The target is a DUF1963 domain-containing protein from Streptomyces, possibly a single domain of it.

Target sequence: MKAYALDFAPERGDRRSAVSRLGGEPVWLDEPQWSLSSRDAGPMTFLAQFRVPEGPAMAMAYLFMNMEGAYTWQPDGGQDALILMPDGRVPPWGRQAPVVNGPLLRGADGRAVCHEVRLTPGTVGEDYIQHIGRQPNWLQGDETPEGWTFLLQLDSMQLCDVVVNFGDLGVGYAFISPDRREGRFLWQSG

Starting minibinder sequence: MTVREMRASQRAVARSTRRFLAAIGIEMAADPRPAEDDGVYVRLASGRRAKFWHDDDGRLRARRLR

Structure prediction before any mutation:
């Protein structure tokens, strides 16, 4: 997968377009499918959506996480979800609701945020380890699901404008299944 | 940048950093310390260290130390 450095900037222009973004409300390619926590049955916070590279022209990944919950680092703990569209498969522990709204990503001041994504070809140095493609930069051991493709990683230290809890100086990692129908997310802290 | 502006920046960064870390439940071991530039150094209760600063757009940025 071709590599791109990720950065985020306050949104300008049309918020309703189906583009990559951090926060805001999801822009669904198909029927809305808000991910629910399997532990408390409540809607999880919508973190981000990303256009999936090197796949169908209109492929999107939607990232949810229960910001107030435990066990959010585990990909199968039911406290996060990476949902693909179109034709995404929901794993056995996943739950969805056909609702158009839910908890939004917020900044440290408590206000909702919506940032557009900026991509720069290649990988930025260690100070900017947010990127799409290539290989994950594991803070601890390699936890790549067998046969899965690394999509992107998010560095909580480069998300300081928003409330994203990946533990102490943590990094989140997103993967796509071999058939490109299922997403998986996990995080590690240092 | 003047010394006054640098110190004002360091105070603003320290406020942003406290707010961010508090919002995600991470404790500092001590108050942020001024860096050699307009940012600050932070040591977390876990012992991990980071540098924080505002970028050209005023957004809080950070990087891990060692």
């Amino acid at each position: 997968m071709k590599a791109y450095a990720l950065d985020f900037a306050p949104e300008r222009g049309d918020r309703r377009s189906a583009v990559s973004r951090l926060g805001g409300e999801p822009v669904w390619l198909d029927e809305p499918q808000w991910s629910l926590s399997s532990r408390d049955a409540g809607p999880m916070t919508f973190l981000a959506q990303f256009r999936v590279p090197e796949g169908p022209a209109m492929a999107m990944a939607y990232l949810f996480m229960n910001m107030e919950g435990a066990y959010t680092w585990q990909p199968d703990g039911g406290q996060d979800a990476l949902i693909l569209m179109p034709d995404g498969r929901v794993p056995p522990w996943g739950r969805q609701a056909p609702v158009v709204n839910g908890p939004l990503l917020r900044g440290a001041d408590g206000r909702a945020v919506c940032h557009e994504v900026r991509l720069t070809p290649g990988t930025v140095g260690e100070d900017y380890i947010q990127h799409i493609g290539r290989q994950p930069n594991w803070l601890q051991g390699d936890e790549t699901p067998e046969g899965w493709t690394f999509l992107l990683q998010l560095d909580s230290m480069q998300l300081c404008d928003v409330v994203v809890n990946f533990g102490d100086l943590g990094v989140g990692y997103a993967f796509i299944s071999p058939d490109r129908r299922e997403g998986r997310f996990l995080w590690q802290s240092g | 940048m003047t010394v006054r502006e640098m110190r004002a920046s360091q105070r603003a960064v320290a406020r942003s950093t406290r707010r961010f870390l508090a919002a995600i439940g991470i404790e500092m071991a001590a108050d942020p310390r001024p860096a050699e530039d307009d940012g600050v150094y932070v040591r977390l209760a876990s012992g991990r260290r980071a540098k924080f600063w505002h970028d050209d757009d005023g957004r809080l940025r950070a990087r891990r130390l060692r």

Nothing here was measured: every structure and every effect on binding comes from a predictive model.

The first step gives the binder isoleucine in place of both Leu60 and Arg63, on its third strand. The variant is predicted to bind more weakly than the starting design, which remains the template, the best design so far. Leu60 rests against the target's Cys160, while Arg63 only grazes the target's Asp127 and Gln158. The variant has no reliable placement on the target, so its contacts are unknown. Isoleucine branches closer to the backbone than leucine and may fit Cys160 less well, although the lost charge could also matter.

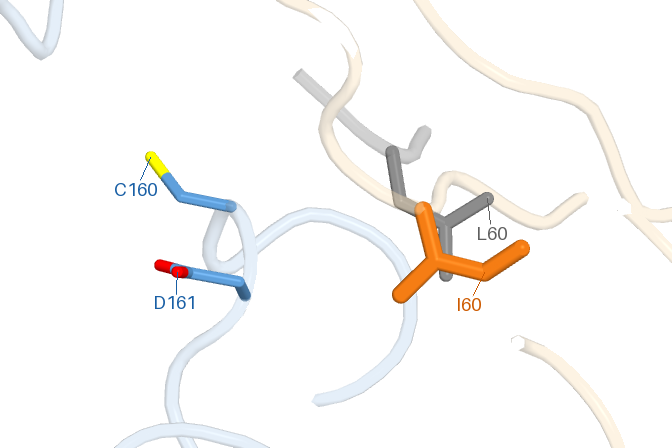
Isoleucine (orange) in place of Leu60 (gray), with the target's Cys160 and Asp161 in blue. Only one of the repeated predictions is pictured each time, with dashes for its possible hydrogen bonds; a bond that most other predictions lack is treated as absent in the text.

Next come leucine in place of Phe20, in the binder's first helix, and lysine in place of Ala62, on the third strand. Predicted binding is weaker, and the complex is uncertain. In the template, Phe20 leans on the target's Cys160. Ala62 lies against the target's Met157, pairs with it backbone to backbone, and hydrogen-bonds through its backbone to Gln158. So close an approach may leave little room for lysine.

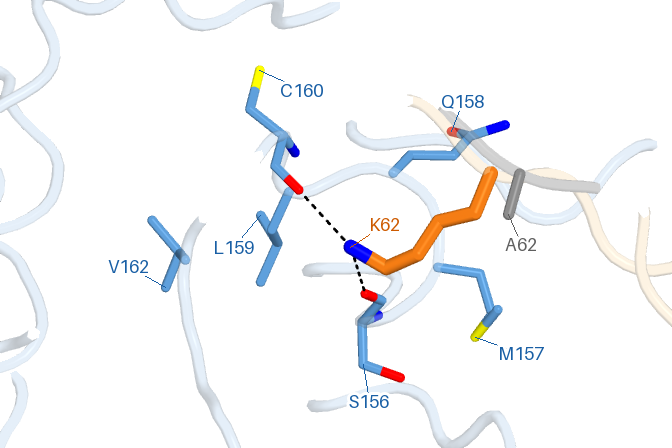
Lysine in place of Ala62, with target residues Ser156 to Cys160 and Val162.

With serine in place of Phe20 and isoleucine in place of Arg63, the binder is predicted to bind more weakly. Small, polar serine is a poor mimic of the ring that meets the target's Cys160, and isoleucine removes a positive charge near the target's Asp127. No dependable arrangement emerges to show which matters.

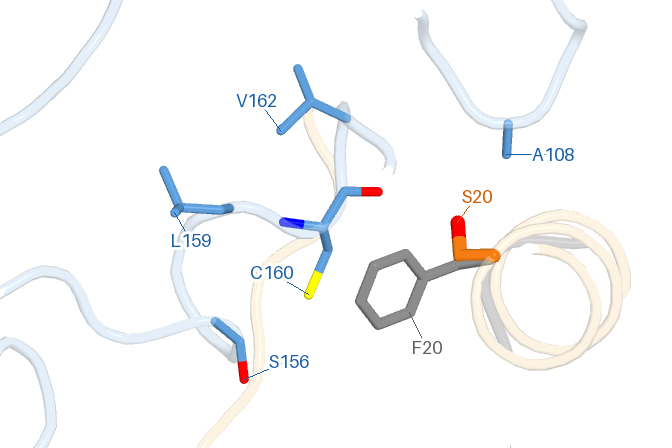
Serine in place of Phe20, overlaid on the template's pose near the target's Ala108, Leu159 and Cys160.

Methionine in place of Phe52, on the second strand, is paired with leucine in place of Arg61, on the third. This design is expected to bind more weakly than the template. Phe52 sits against the target's Met157, and Arg61 hydrogen-bonds to the target's Gln158. Methionine is more flexible than a ring, and leucine's side chain cannot hydrogen-bond, so either could explain why the model cannot settle on a complex.

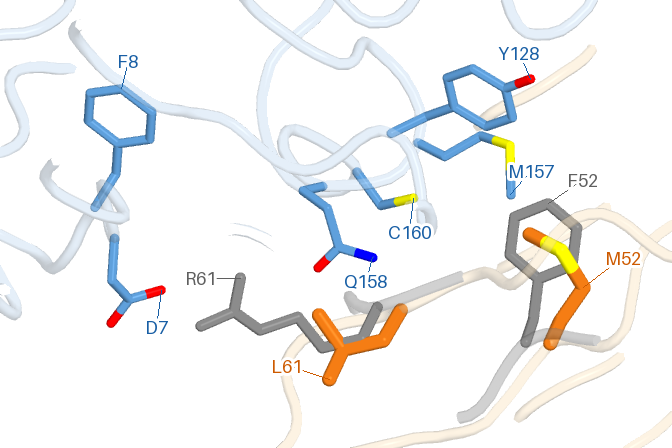
Leucine in place of Arg61 and methionine in place of Phe52, with the target's Asp7, Met157, Gln158 and Cys160.

The following step puts aspartate in place of Ala50, on the second strand, and glutamate in place of Arg61. The prediction is weaker binding, with no well-defined position for the binder. Ala50 just brushes the target's Met157, an unpromising neighbor for a charge, and glutamate reverses the charge of the residue that bonds to Gln158. Added acids plausibly suit this aspartate-rich target surface poorly.

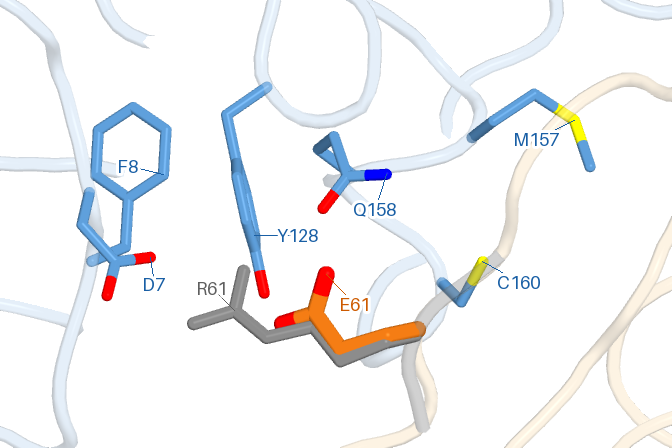
Glutamate in place of Arg61, overlaid on the template's pose near the target's Asp7, Phe8 and Gln158.

Valine in place of Arg48 and isoleucine in place of Phe52, both on the second strand, give a design predicted to bind more weakly. Arg48 lies along the target's Leu169 and Gly190 and hydrogen-bonds to the backbone of Gly190. Valine is short and nonpolar, and isoleucine lacks the flat face that Phe52 offers Met157. Both losses are plausible causes, but the modelled complex is too doubtful to confirm either.

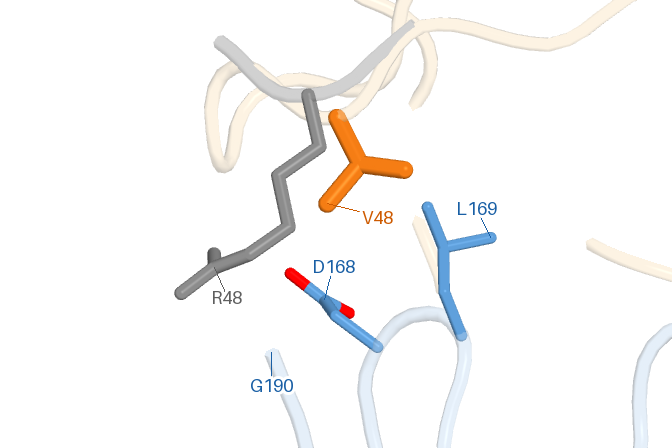
Valine in place of Arg48, overlaid on the template's pose beside the target's Asp168, Leu169 and Gly190.

Leucine in place of Ile24, in the first helix, comes with glycine in place of Ala62. The variant is predicted to bind far more tightly and becomes the template. Ile24 touches the target's Val163 and makes a backbone hydrogen bond to Asn165; Leu24 loses that bond but nestles against both residues. Gly62 gives up alanine's packing on the target's Met157 while keeping the backbone bonds to Met157 and Gln158. Elsewhere, the binder's Arg61 gains a hydrogen bond to the backbone of Gln158, and its Arg64 stops packing against Leu169. Removing the methyl group may let the strand sit more snugly, although leucine could equally supply the gain.

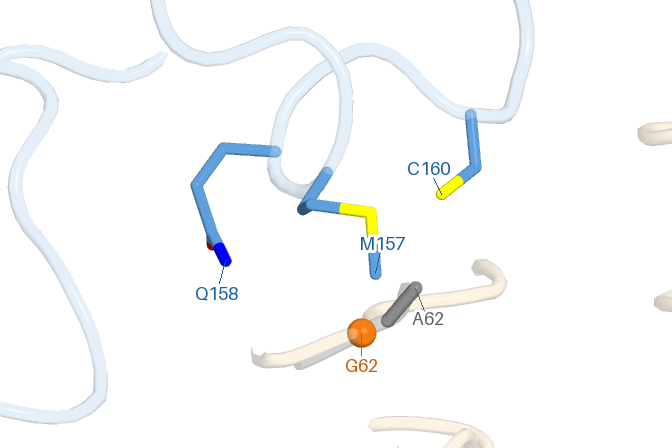
Glycine in place of Ala62, with the target's Met157, Gln158 and Cys160.

The new template receives alanine in place of Arg48 and histidine in place of Arg64, on the third strand. Computed binding is much weaker. In this template, Arg48 forms a salt bridge with the target's Asp168 and still bonds to Gly190. Arg64 touches the target's Leu139, forms a salt bridge with Asp155, and hydrogen-bonds to the backbone of Leu169 and Gly170. Neither replacement has arginine's reach or dependable charge, which probably explains why the binder no longer docks convincingly.

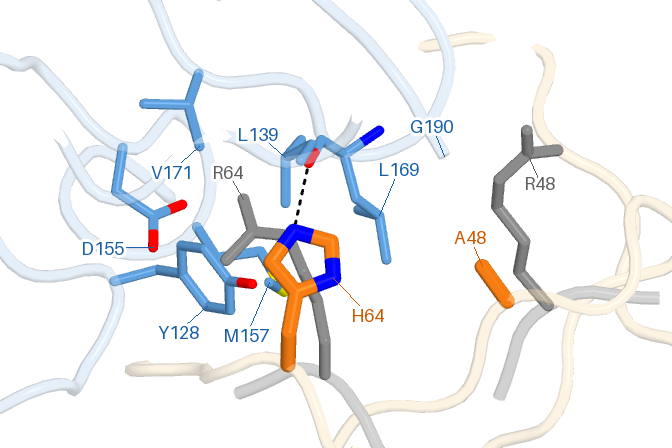
Histidine in place of Arg64 and alanine in place of Arg48, with the target's Leu139, Asp155, Leu169 and Gly190.

A variant with glutamine in place of Phe20 and glutamate in place of Asp57, a loop residue, is predicted to bind far more weakly. Glutamine puts a polar amide where the ring meets the target's Cys160. Glutamate keeps the charge that pairs Asp57 with the target's Arg118, but extends it further. The complex is unresolved, leaving both as possible causes.

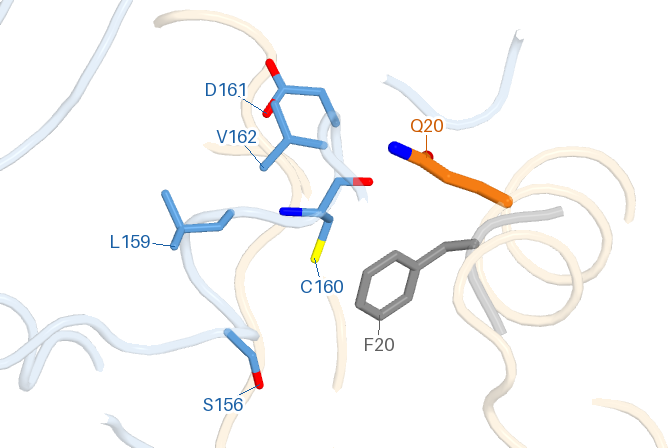
Glutamine in place of Phe20, overlaid on the template's pose near the target's Leu159, Cys160 and Val162.

Alanine in place of Phe20 is combined with leucine in place of Met28, in a loop. This design is predicted to bind more tightly and takes over as the template, retaining Leu24 and Gly62. Whereas Phe20 presses on the target's Cys160, Ala20 only skims Cys160 and Ala108. Neither residue at position 28 makes lasting contact with the target, and the binder's Arg64 regains its packing against Leu169. These contacts do not readily explain the gain, but they show that the ring is dispensable. Alanine's preference for helices may help, as may an internal effect of Leu28.

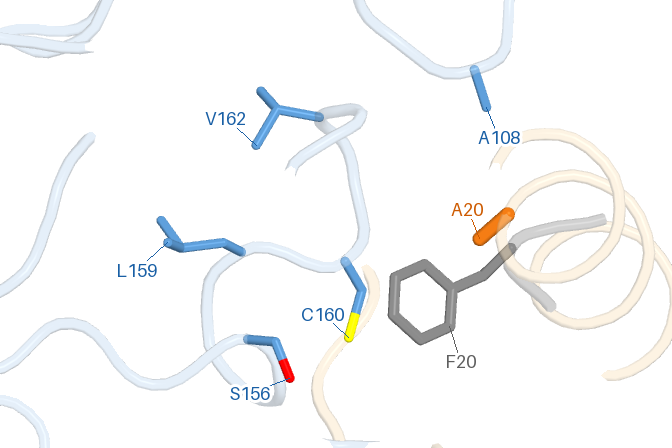
Alanine in place of Phe20, with the target's Ala108, Leu159, Cys160 and Val162.

On the third strand, isoleucine goes in place of Arg59 and tryptophan in place of Gly62. Much weaker binding is predicted, without a trustworthy complex. Arg59 hydrogen-bonds to the backbone of the target's Phe8 and forms a salt bridge with Asp161, neither of which isoleucine's side chain can do. Tryptophan probably also crowds the backbone pairing with Met157.

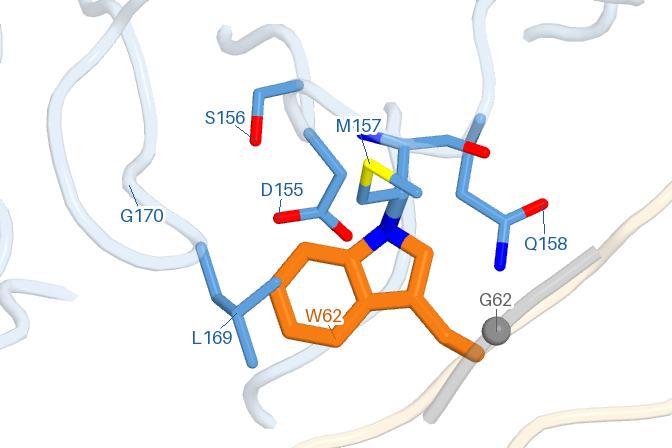
Tryptophan in place of Gly62, with the target's Asp155 to Gln158, Leu169 and Gly170.

Glutamine in place of Ala20 accompanies aspartate in place of Leu44, on the first strand. Relative to the template, the variant is expected to bind far more weakly, and its placement is unclear. Glutamine adds polar bulk where Ala20 lightly meets the target. Leu44 covers the target's Asp168 and Leu169, so aspartate likely sacrifices a hydrophobic contact and brings like charges together.

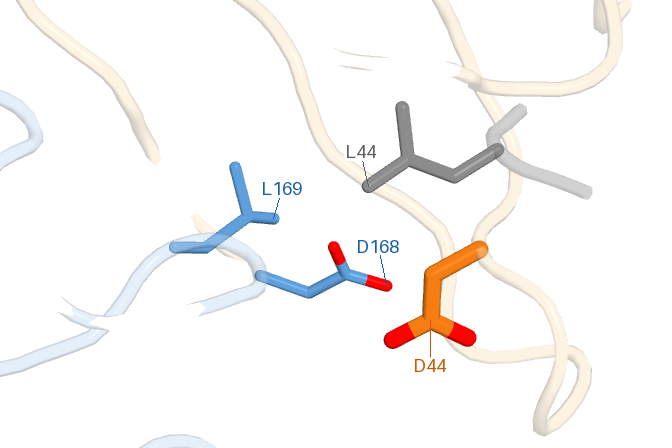
Aspartate in place of Leu44, overlaid on the template's pose beside the target's Asp168 and Leu169.

Another step tests alanine in place of Gly62 with glutamate in place of Arg63. The pair is predicted to weaken binding greatly. Arg63 now lies against the target's Asp127 and forms a salt bridge with it, an attraction glutamate would turn into repulsion. Alanine is compatible with the backbone pairing in the starting design, so the charge reversal may better explain the absence of a credible complex, although the methyl group could contribute.

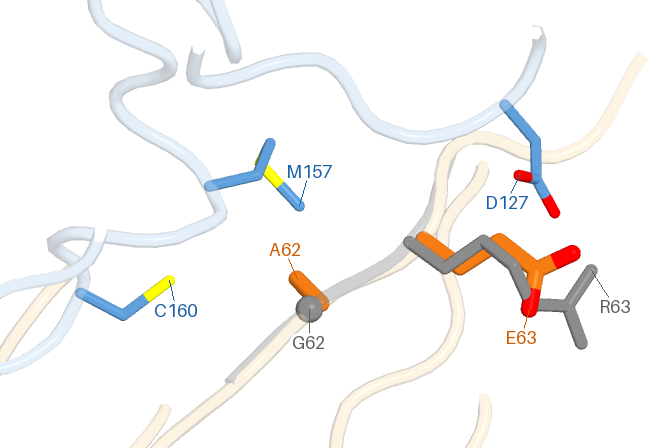
Alanine in place of Gly62 and glutamate in place of Arg63, with the target's Asp127, Met157 and Cys160.

With tyrosine in place of both Arg48 and Gly62, the design is predicted to bind much more weakly. The first substitution removes the arginine that bonds to the target's Gly190, and the second inserts a ring where the backbone approaches Met157 and Gln158. The model offers no firm arrangement, but crowding would fit the results with lysine and tryptophan at position 62.

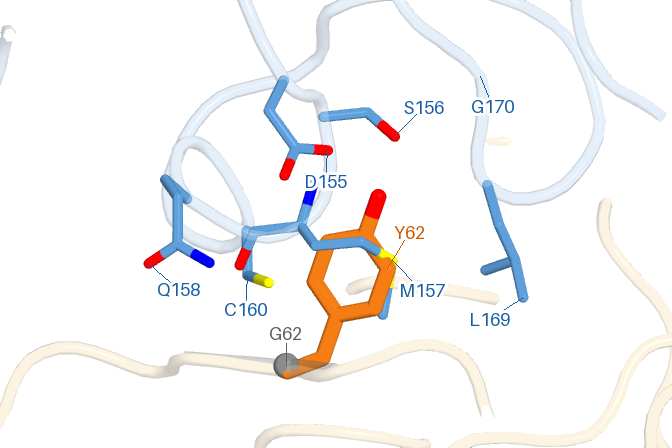
Tyrosine in place of Gly62, overlaid on the template's pose near the target's Met157, Gln158 and Leu169.

Alanine in place of Leu44 is tried with leucine in place of Arg61. The variant is predicted to bind far more weakly, and it sits differently on the target. In the template, Leu44 rests on the target's Asp168 and Leu169, while Arg61 forms a salt bridge with Asp7 and bonds to the backbone of Gln158. In the variant, Ala44 meets the target's Trp73, and Leu61 lies against Gly167 and Asp168. The shift suggests that one or both original side chains help fix the binder's orientation.

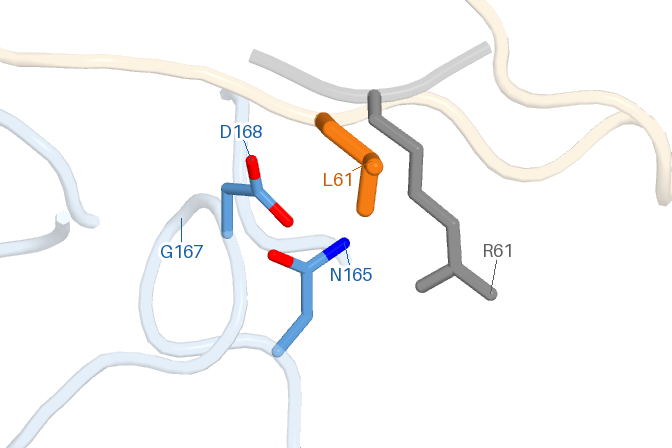
Leucine in place of Arg61, with the template overlaid on the new pose near the target's Asn165, Gly167 and Asp168.

The best design overall carries alanine in place of Phe20, leucine in place of Ile24 and of Met28, and glycine in place of Ala62. Its interface is modelled with confidence, and it is predicted to bind far more tightly than the starting design.

Final sequence: MTVREMRASQRAVARSTRRALAALGIELAADPRPAEDDGVYVRLASGRRAKFWHDDDGRLRGRRLR

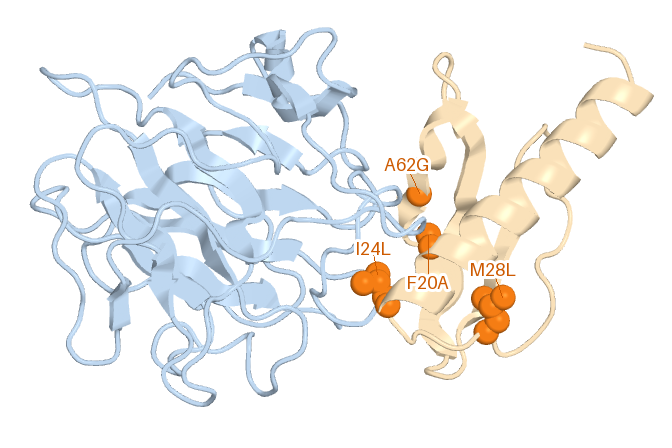
The final complex, with the target in pale blue, the binder in pale orange and the substituted side chains as orange spheres.

Because substitutions come in pairs, each position's preference is an inference. The predictions favor a binder strand that pairs with the backbone of the target's Met157, with glycine at position 62. Around it they favor arginines at 59, 61, 63 and 64, facing the target's Asp161, Asp7, Asp127 and Asp155 respectively, and another at 48 reaching Gly190.

The favored nonpolar contacts are the binder's Leu24 against the target's Val163 to Asn165, Leu44 against Asp168 and Leu169, Phe52 against Met157 and Cys160, and Leu60 against Cys160. At position 20, alanine suffices, alongside Leu28. The predictions argue against bulk at 62, polar side chains at 20, acids facing the target's aspartates, and replacing the interface arginines with side chains that lack their reach and charge.